Designing a nanobody against the flagellar protein FlgN

A lone tryptophan near the start of the target chain marks one edge of a helical site that mixes hydrophobic and charged side chains. The target is FlgN from Planctomycetota, possibly a single domain of it, and the binder is a 113-residue nanobody. All structures and outcomes here are computed predictions, untested by experiment.

Target sequence: MNIWFDELIETFDRLLATYRELLETAKIKYHCLVSGHIAELEMLIYREKNQVEIAQLLEEKRQNIVNHYCQFYDIQEKNITVTSLISKIDNICREKICSCLDNLKHVIKELQEINQTNMTLIHYSLEITEDVMKIFCPSAYQYPVYQHTGKKQDNKFPKIFIDTEM

Starting nanobody: QVQLVESGGGLVQPGRSLRLSCAASGYSLSVLSMAWYRQAPGKQRELVASISYRGKTNYADSVKGRFTISRDNGKNTVYLQMNSLKPEDTAVYYCNVFFIDYWGQGTQVTVSS

Computed backbone of the complex, before any changes:
Amino acid sequence: MNIWFDELIETFDRLLATYRELLETAKIKYHCLVSGHIAELEMLIYREKNQVEIAQLLEEKRQNIVNHYCQFYDIQEKNITVTSLISKIDNICREKICSCLDNLKHVIKELQEINQTNMTLIHYSLEITEDVMKIFCPSAYQYPVYQHTGKKQDNKFPKIFIDTEM
Amino acid sequence: QVQLVESGGGLVQPGRSLRLSCAASGYSLSVLSMAWYRQAPGKQRELVASISYRGKTNYADSVKGRFTISRDNGKNTVYLQMNSLKPEDTAVYYCNVFFIDYWGQGTQVTVSS
């Protein structure tokens, strides 16, 4: 039985839901910043930090599922992509994962855009410098594609290995 | 990393029950698939029970019908109800996110006849 693939599908479904929650939190932050309702900002930052921790844990789970599968079947390939692995499952499961990946890509892009706006507002409206900006906008520092290198953060956003992406 | 605290272990007589608890401080466990593992002296760690974030449960054959995994989202806690305990259930019990390789200290369960 493919316990690895069942858990992989659940993990991607949960990742997508978590990024949608991060996006919603970022949208609420935007409204608080532009309306001057700063009192709610602390609760939103706390909520965002929790959501980031869950996303990081789900990415670790995703990586471990793939690693355990490769160890069990003695596969020696480095950096096996999710796309290459799902090519070995049935079409329905493959379509579910590919749909989640597409939706995840779009949600992350939208999150990046609103986080950029929120950081600008926090910097200029609250006079917060970059050295403490991680405290105010933690999800902005957690993308795998931040500065396209991912070198800026110790706790990287989940990296989605797709054959055609960097 | 999510920090998880196991509790509820102890010394019990065969045939008695214990309820183990697993709570995270400041984190929501309701969106995660959770599992209980155990490791007896001189043996490898084994999966005892799991509960998916959608509520599907699975059990090791050795505990089926005696153990029940459950979740209380209001208390951010996952439970393992252990009934009809046997000396073979003696182990350190660990709670973890399913497929995560980080391990805490666990909680000791000792069933002594």

Numbering is sequential along each chain and follows no antibody scheme. Every change is made in the binder, and each candidate is built from and compared with the best design so far.

1. What does F99T, in CDR3, do? Result: The modelled interface deteriorates. Binder Phe99 lies against target Trp4, Glu7, Lys61, Ile65 and His68, with a backbone hydrogen bond to Asn64. The threonine variant has no reliable pose, probably because so short a side chain cannot cover the same surface. Phe99 stays.

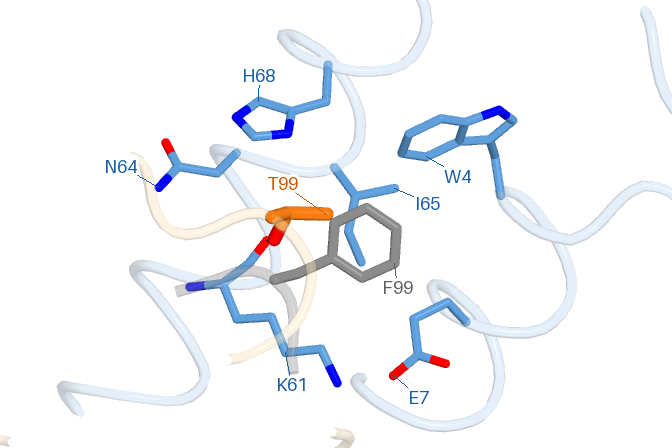
F99T, with the old side chain in gray, the new one in orange, and target residues including Trp4, Ile65 and His68 in blue. In every panel, a dashed line is a polar contact in that particular model; some don't hold up in repeat predictions, and the text doesn't count them.

2. How does S28P+V97T, spanning CDR1 and CDR3, fare? Result: Computed binding goes down. Binder Ser28 has no steady contact, while Val97 rests on target Leu57. The variant cannot be placed with confidence. Proline may constrain the loop, or threonine's hydroxyl may suit the leucine poorly. Neither change is kept.

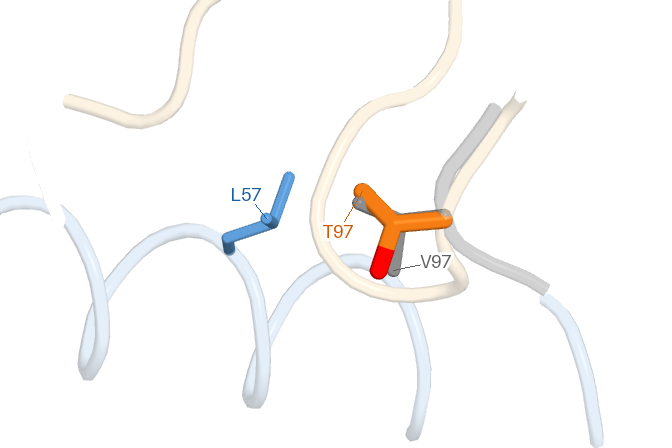
V97T beside target Leu57, with the variant laid onto the earlier design's pose.

3. What follows from I100S in CDR3? Result: The modelled interface improves. Binder Ile100 sits against target Leu57, Glu60 and Lys61, whereas serine only grazes Asn64. Elsewhere, binder Ser52 gains a hydrogen bond to target Glu10 and binder Asn58 meets target Ile3, although binder Tyr53 loses its hydrogen bond to target Asp13. The benefit may come from a shift in how the nanobody sits, since local packing is lost. This becomes the best design so far.

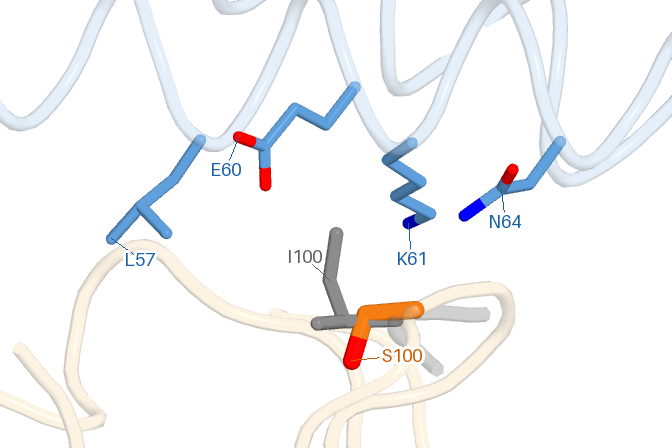
I100S near target Leu57, Glu60, Lys61 and Asn64.

4. What about S52Y+F99L, in CDR2 and CDR3? Result: The pair is predicted to be strongly damaging. Binder Ser52 hydrogen-bonds to target Glu10, and Phe99 fills the patch around target Trp4 and Ile65. No dependable pose remains. Tyrosine may crowd the serine's space, and leucine lacks a flat aromatic face, but their effects cannot be separated. Both are dropped.

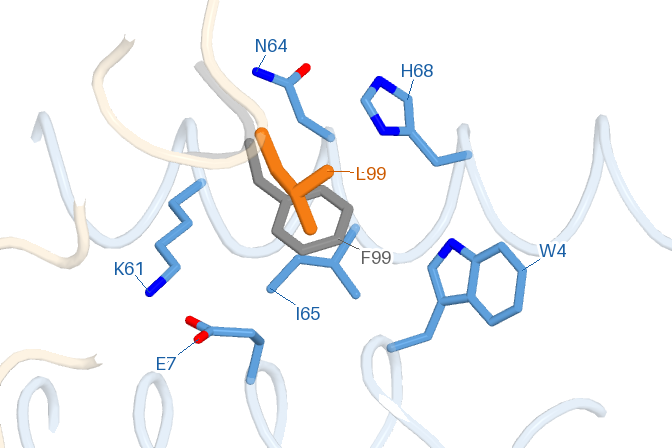
F99L near target Trp4, Ile65 and His68, with the variant laid onto the earlier design's pose.

5. How does L32I, in CDR1, compare? Result: Computed binding falls sharply. Binder Leu32 touches target Leu57, and the isoleucine variant has no trustworthy placement. These side chains are equally large and similarly hydrophobic, so shape is the likely issue: isoleucine branches closer to the backbone. Leu32 stays.

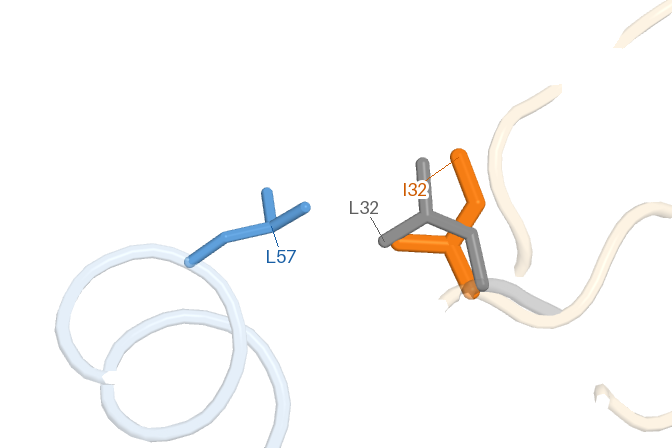
L32I beside target Leu57.

6. What is the effect of Y27F+R54N, in CDR1 and CDR2? Result: The combination is expected to hurt. Binder Tyr27 lies along target Glu53, Ile54 and Leu57, and binder Arg54 forms a salt bridge with target Asp13. The changes remove a hydroxyl and a positive charge, and the pose becomes uncertain. Either loss could matter, and neither change is retained.

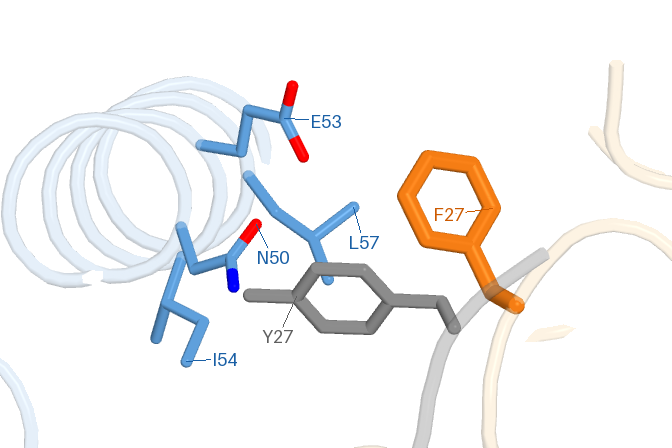
Y27F near target Asn50, Glu53, Ile54 and Leu57.

7. What happens with D101M in CDR3? Result: This candidate is far inferior by the score. Binder Asp101 has no steady target contact, yet the methionine variant yields no reliable pose. The contacts do not explain this, though the aspartate might support the loop's shape. Asp101 remains.

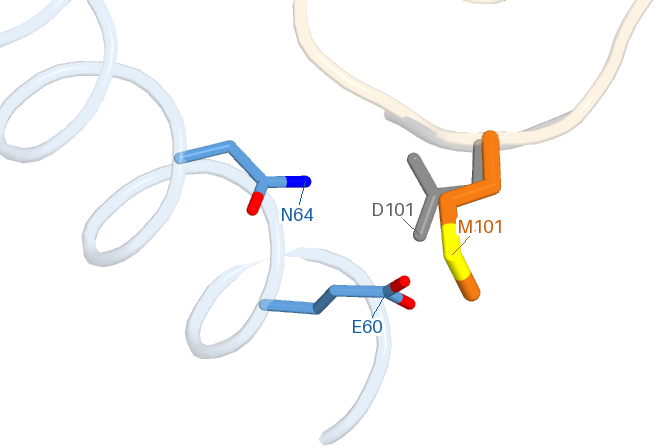
D101M with target Glu60 and Asn64.

8. Where does V31D+S52N, in CDR1 and CDR2, lead? Result: The modelled interface deteriorates greatly. Binder Val31 nestles against target Arg14 and Ile54, while Ser52 hydrogen-bonds to target Glu10. The variant has no convincing pose. Aspartate brings charge to a hydrophobic contact on an already acidic face, and asparagine may not reproduce serine's geometry. Both are set aside.

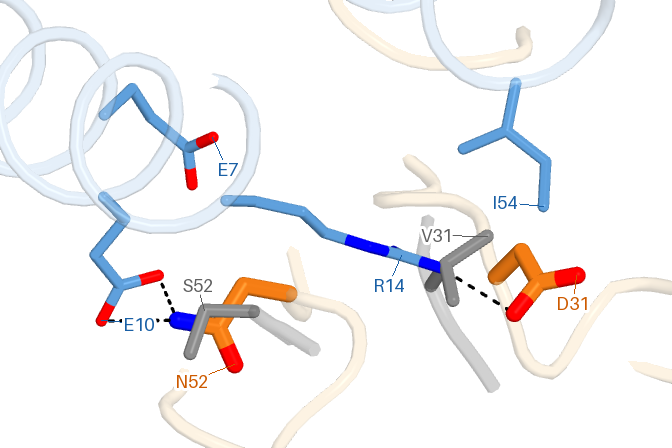
V31D+S52N near target Glu7, Glu10, Arg14 and Ile54.

9. How does Y27D+N58K, also in CDR1 and CDR2, perform? Result: It is expected to hurt badly. Binder Tyr27 covers target Glu53, Ile54 and Leu57, and Asn58 touches target Ile3. The variant's placement is unresolved. Trading a ring for a negative charge near that glutamate is a plausible cause, although the lysine may contribute. The pair is discarded.

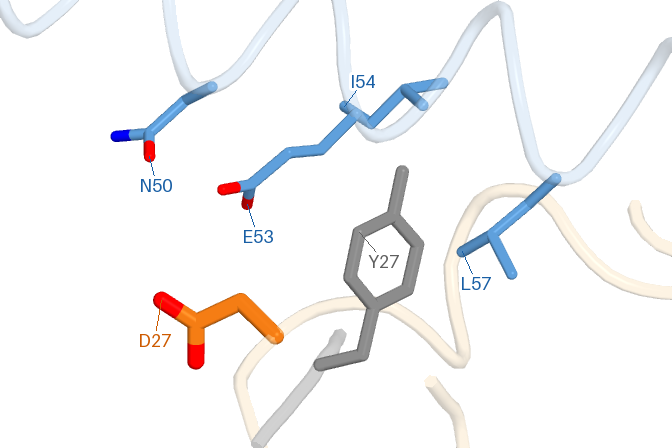
Y27D near target Asn50, Glu53, Ile54 and Leu57.

10. What does Y53S+S100F, in CDR2 and CDR3, do? Result: Computed binding goes up by a large margin. Binder Tyr53 leans on target Glu10 and Arg14, whereas serine hydrogen-bonds to both and also binds Glu10 through a backbone hydrogen bond. Where binder Ser100 only brushes target Asn64, phenylalanine covers Leu57, Glu60 and Lys61. Binder Ser30 gains a backbone hydrogen bond to target Arg14, and binder Arg54 reaches Glu10 but also nears the like-charged Arg14. Binder Tyr27, Phe98 and Phe99 lose contact with target Glu53, Glu7 and Trp4, respectively. Closer polar pairing and broader packing may both help, and the two changes are carried forward.

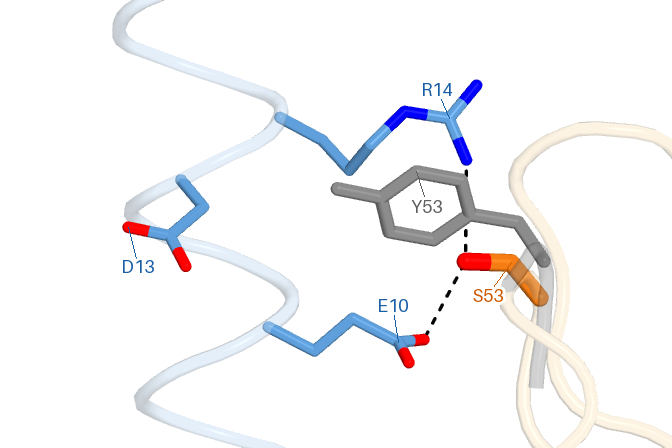
Y53S beside target Glu10, Asp13 and Arg14.

11. What comes of Y27L+F100K, in CDR1 and CDR3? Result: These changes are predicted to be highly damaging. Binder Tyr27 now touches only target Leu57, while Phe100 spans Leu57, Glu60 and Lys61. The variant finds no dependable pose. Lysine could pair with Glu60, but it may be repelled by Lys61, and both aromatic rings are lost together. Neither change is adopted.

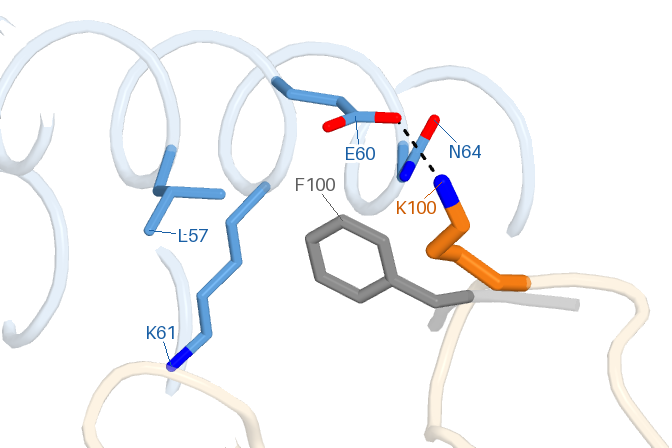
F100K near target Leu57, Glu60, Lys61 and Asn64.

12. How does R54Y+N58Y, both in CDR2, fare? Result: The pair is predicted to be advantageous. Binder Tyr54 keeps the arginine's backbone hydrogen bond to target Glu10 and its packing against Glu10 and Asp13. It replaces the Asp13 salt bridge with a hydrogen bond and settles against target Arg14. Binder Tyr58 touches target Ile3, as the asparagine does, while binder Ser30 loses its backbone bond to Arg14. Relief of charge repulsion and a larger surface against Ile3 are both plausible reasons. This is now the best design so far.

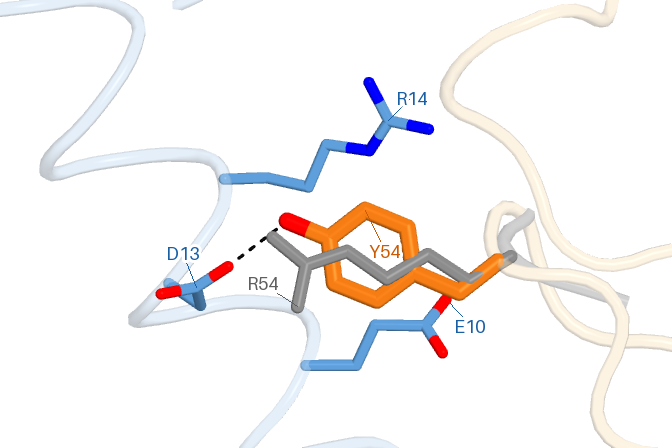
R54Y beside target Glu10, Asp13 and Arg14.

13. What about S53T+F100I, in CDR2 and CDR3? Result: The candidate is inferior by the score. Binder Thr53 keeps the hydrogen bonds to target Glu10 and packs against it, but loses serine's hydrogen bond and packing with Arg14. Binder Ile100 reaches target Leu57 and Lys61 but no longer Glu60. Binder Phe98 regains contact with target Glu7, apparently too little to compensate. Ser53 and Phe100 stay.

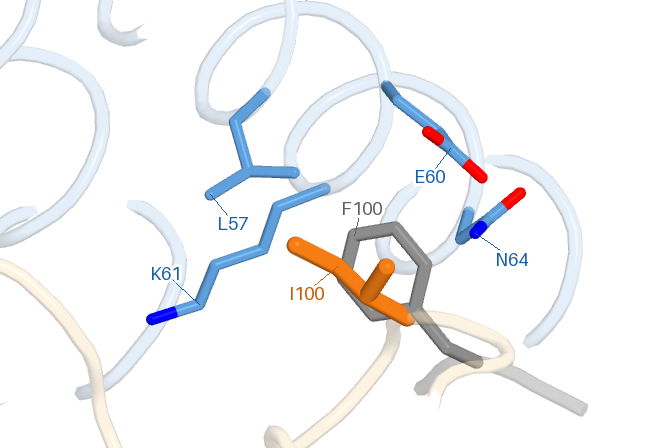
F100I near target Leu57, Glu60, Lys61 and Asn64.

14. What follows from S33T+F99Y, in CDR1 and CDR3? Result: Computed binding declines. Binder Thr33 preserves serine's hydrogen bonds to target Glu7 and Lys61 and adds packing on Glu7. Binder Tyr99 keeps all of phenylalanine's current contacts, which again include target Trp4. Binder Val31 gains a backbone hydrogen bond to target Lys61 but leaves Arg14, and binder Phe98 leaves target Ile3. These indirect losses may explain the decline. Neither change is kept.

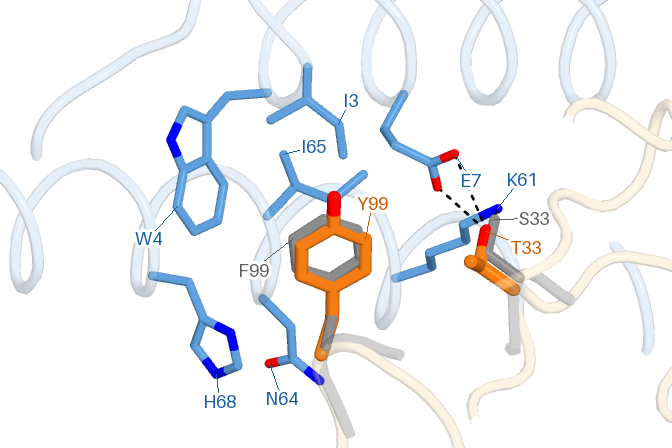
S33T+F99Y with target residues including Trp4, Glu7, Lys61 and His68.

15. How does Y58K+F99Y, in CDR2 and CDR3, compare? Result: The modelled interface deteriorates. Binder Lys58 still touches target Ile3, but Tyr99 lacks phenylalanine's contact with target Trp4. Again, binder Val31 gains a backbone bond to target Lys61 and binder Phe98 loses target Ile3. The recurrence suggests that the added hydroxyl nudges CDR3, although F99Y is never tested alone. Both changes are dropped.

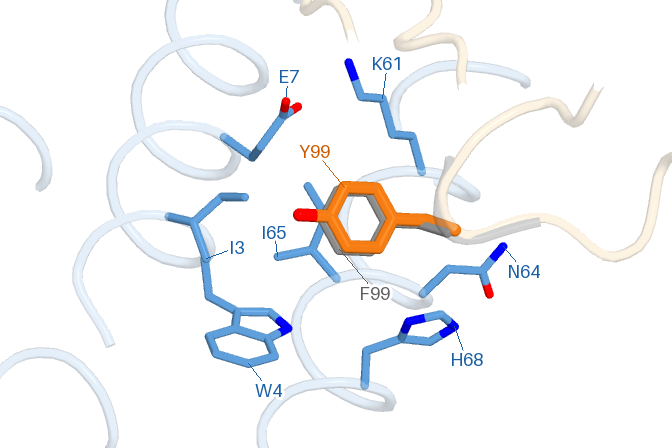
F99Y with target residues including Ile3, Trp4, Asn64 and His68.

The best design overall is candidate 12, which differs from the start by Y53S+R54Y+N58Y+I100F. It is far superior to the start by the score, and its predicted interface is moderately confident.

Final nanobody: QVQLVESGGGLVQPGRSLRLSCAASGYSLSVLSMAWYRQAPGKQRELVASISSYGKTYYADSVKGRFTISRDNGKNTVYLQMNSLKPEDTAVYYCNVFFFDYWGQGTQVTVSS

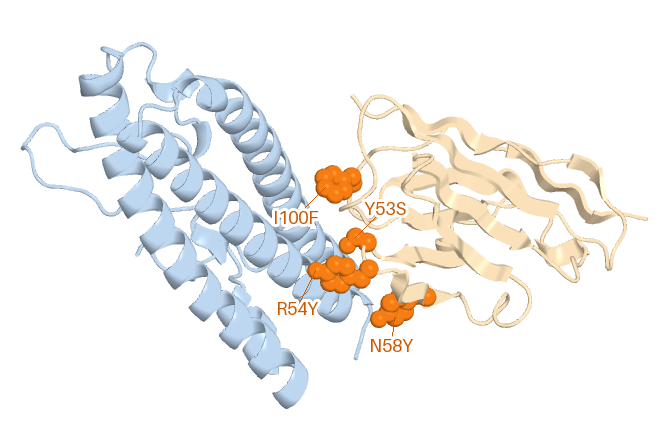
The whole final complex, with the target in pale blue, the binder in pale orange and side chains that differ from the start as orange spheres.

Against this target, the predictions favor aromatic packing from CDR3. Binder Phe99 covers the patch around target Trp4, Ile65 and His68, and Phe98 joins Tyr58 against target Ile3. Binder Phe100 spans target Leu57, Glu60 and Lys61, though hydrophobicity alone is not enough there, since serine outscores isoleucine in the starting design. In CDR1, binder Leu32 meets target Leu57 and Val31 rests on target Arg14.

For the charged parts of the site, the predictions mostly favor neutral hydroxyl groups. Binder Ser33 hydrogen-bonds to target Glu7 and Lys61, Ser52 and Ser53 to target Glu10, and Ser53 also to target Arg14. Binder Tyr54 bonds to target Asp13 without putting a positive charge beside Arg14, while binder Lys56 supplies a salt bridge to target Asp6.

The predictions argue against replacing binder Phe99, Leu32 or Asp101 with the alternatives tried. They also discourage enlarging the interface serines or adding charge at binder positions 27, 31, 58 and 100, although that evidence comes only from paired changes.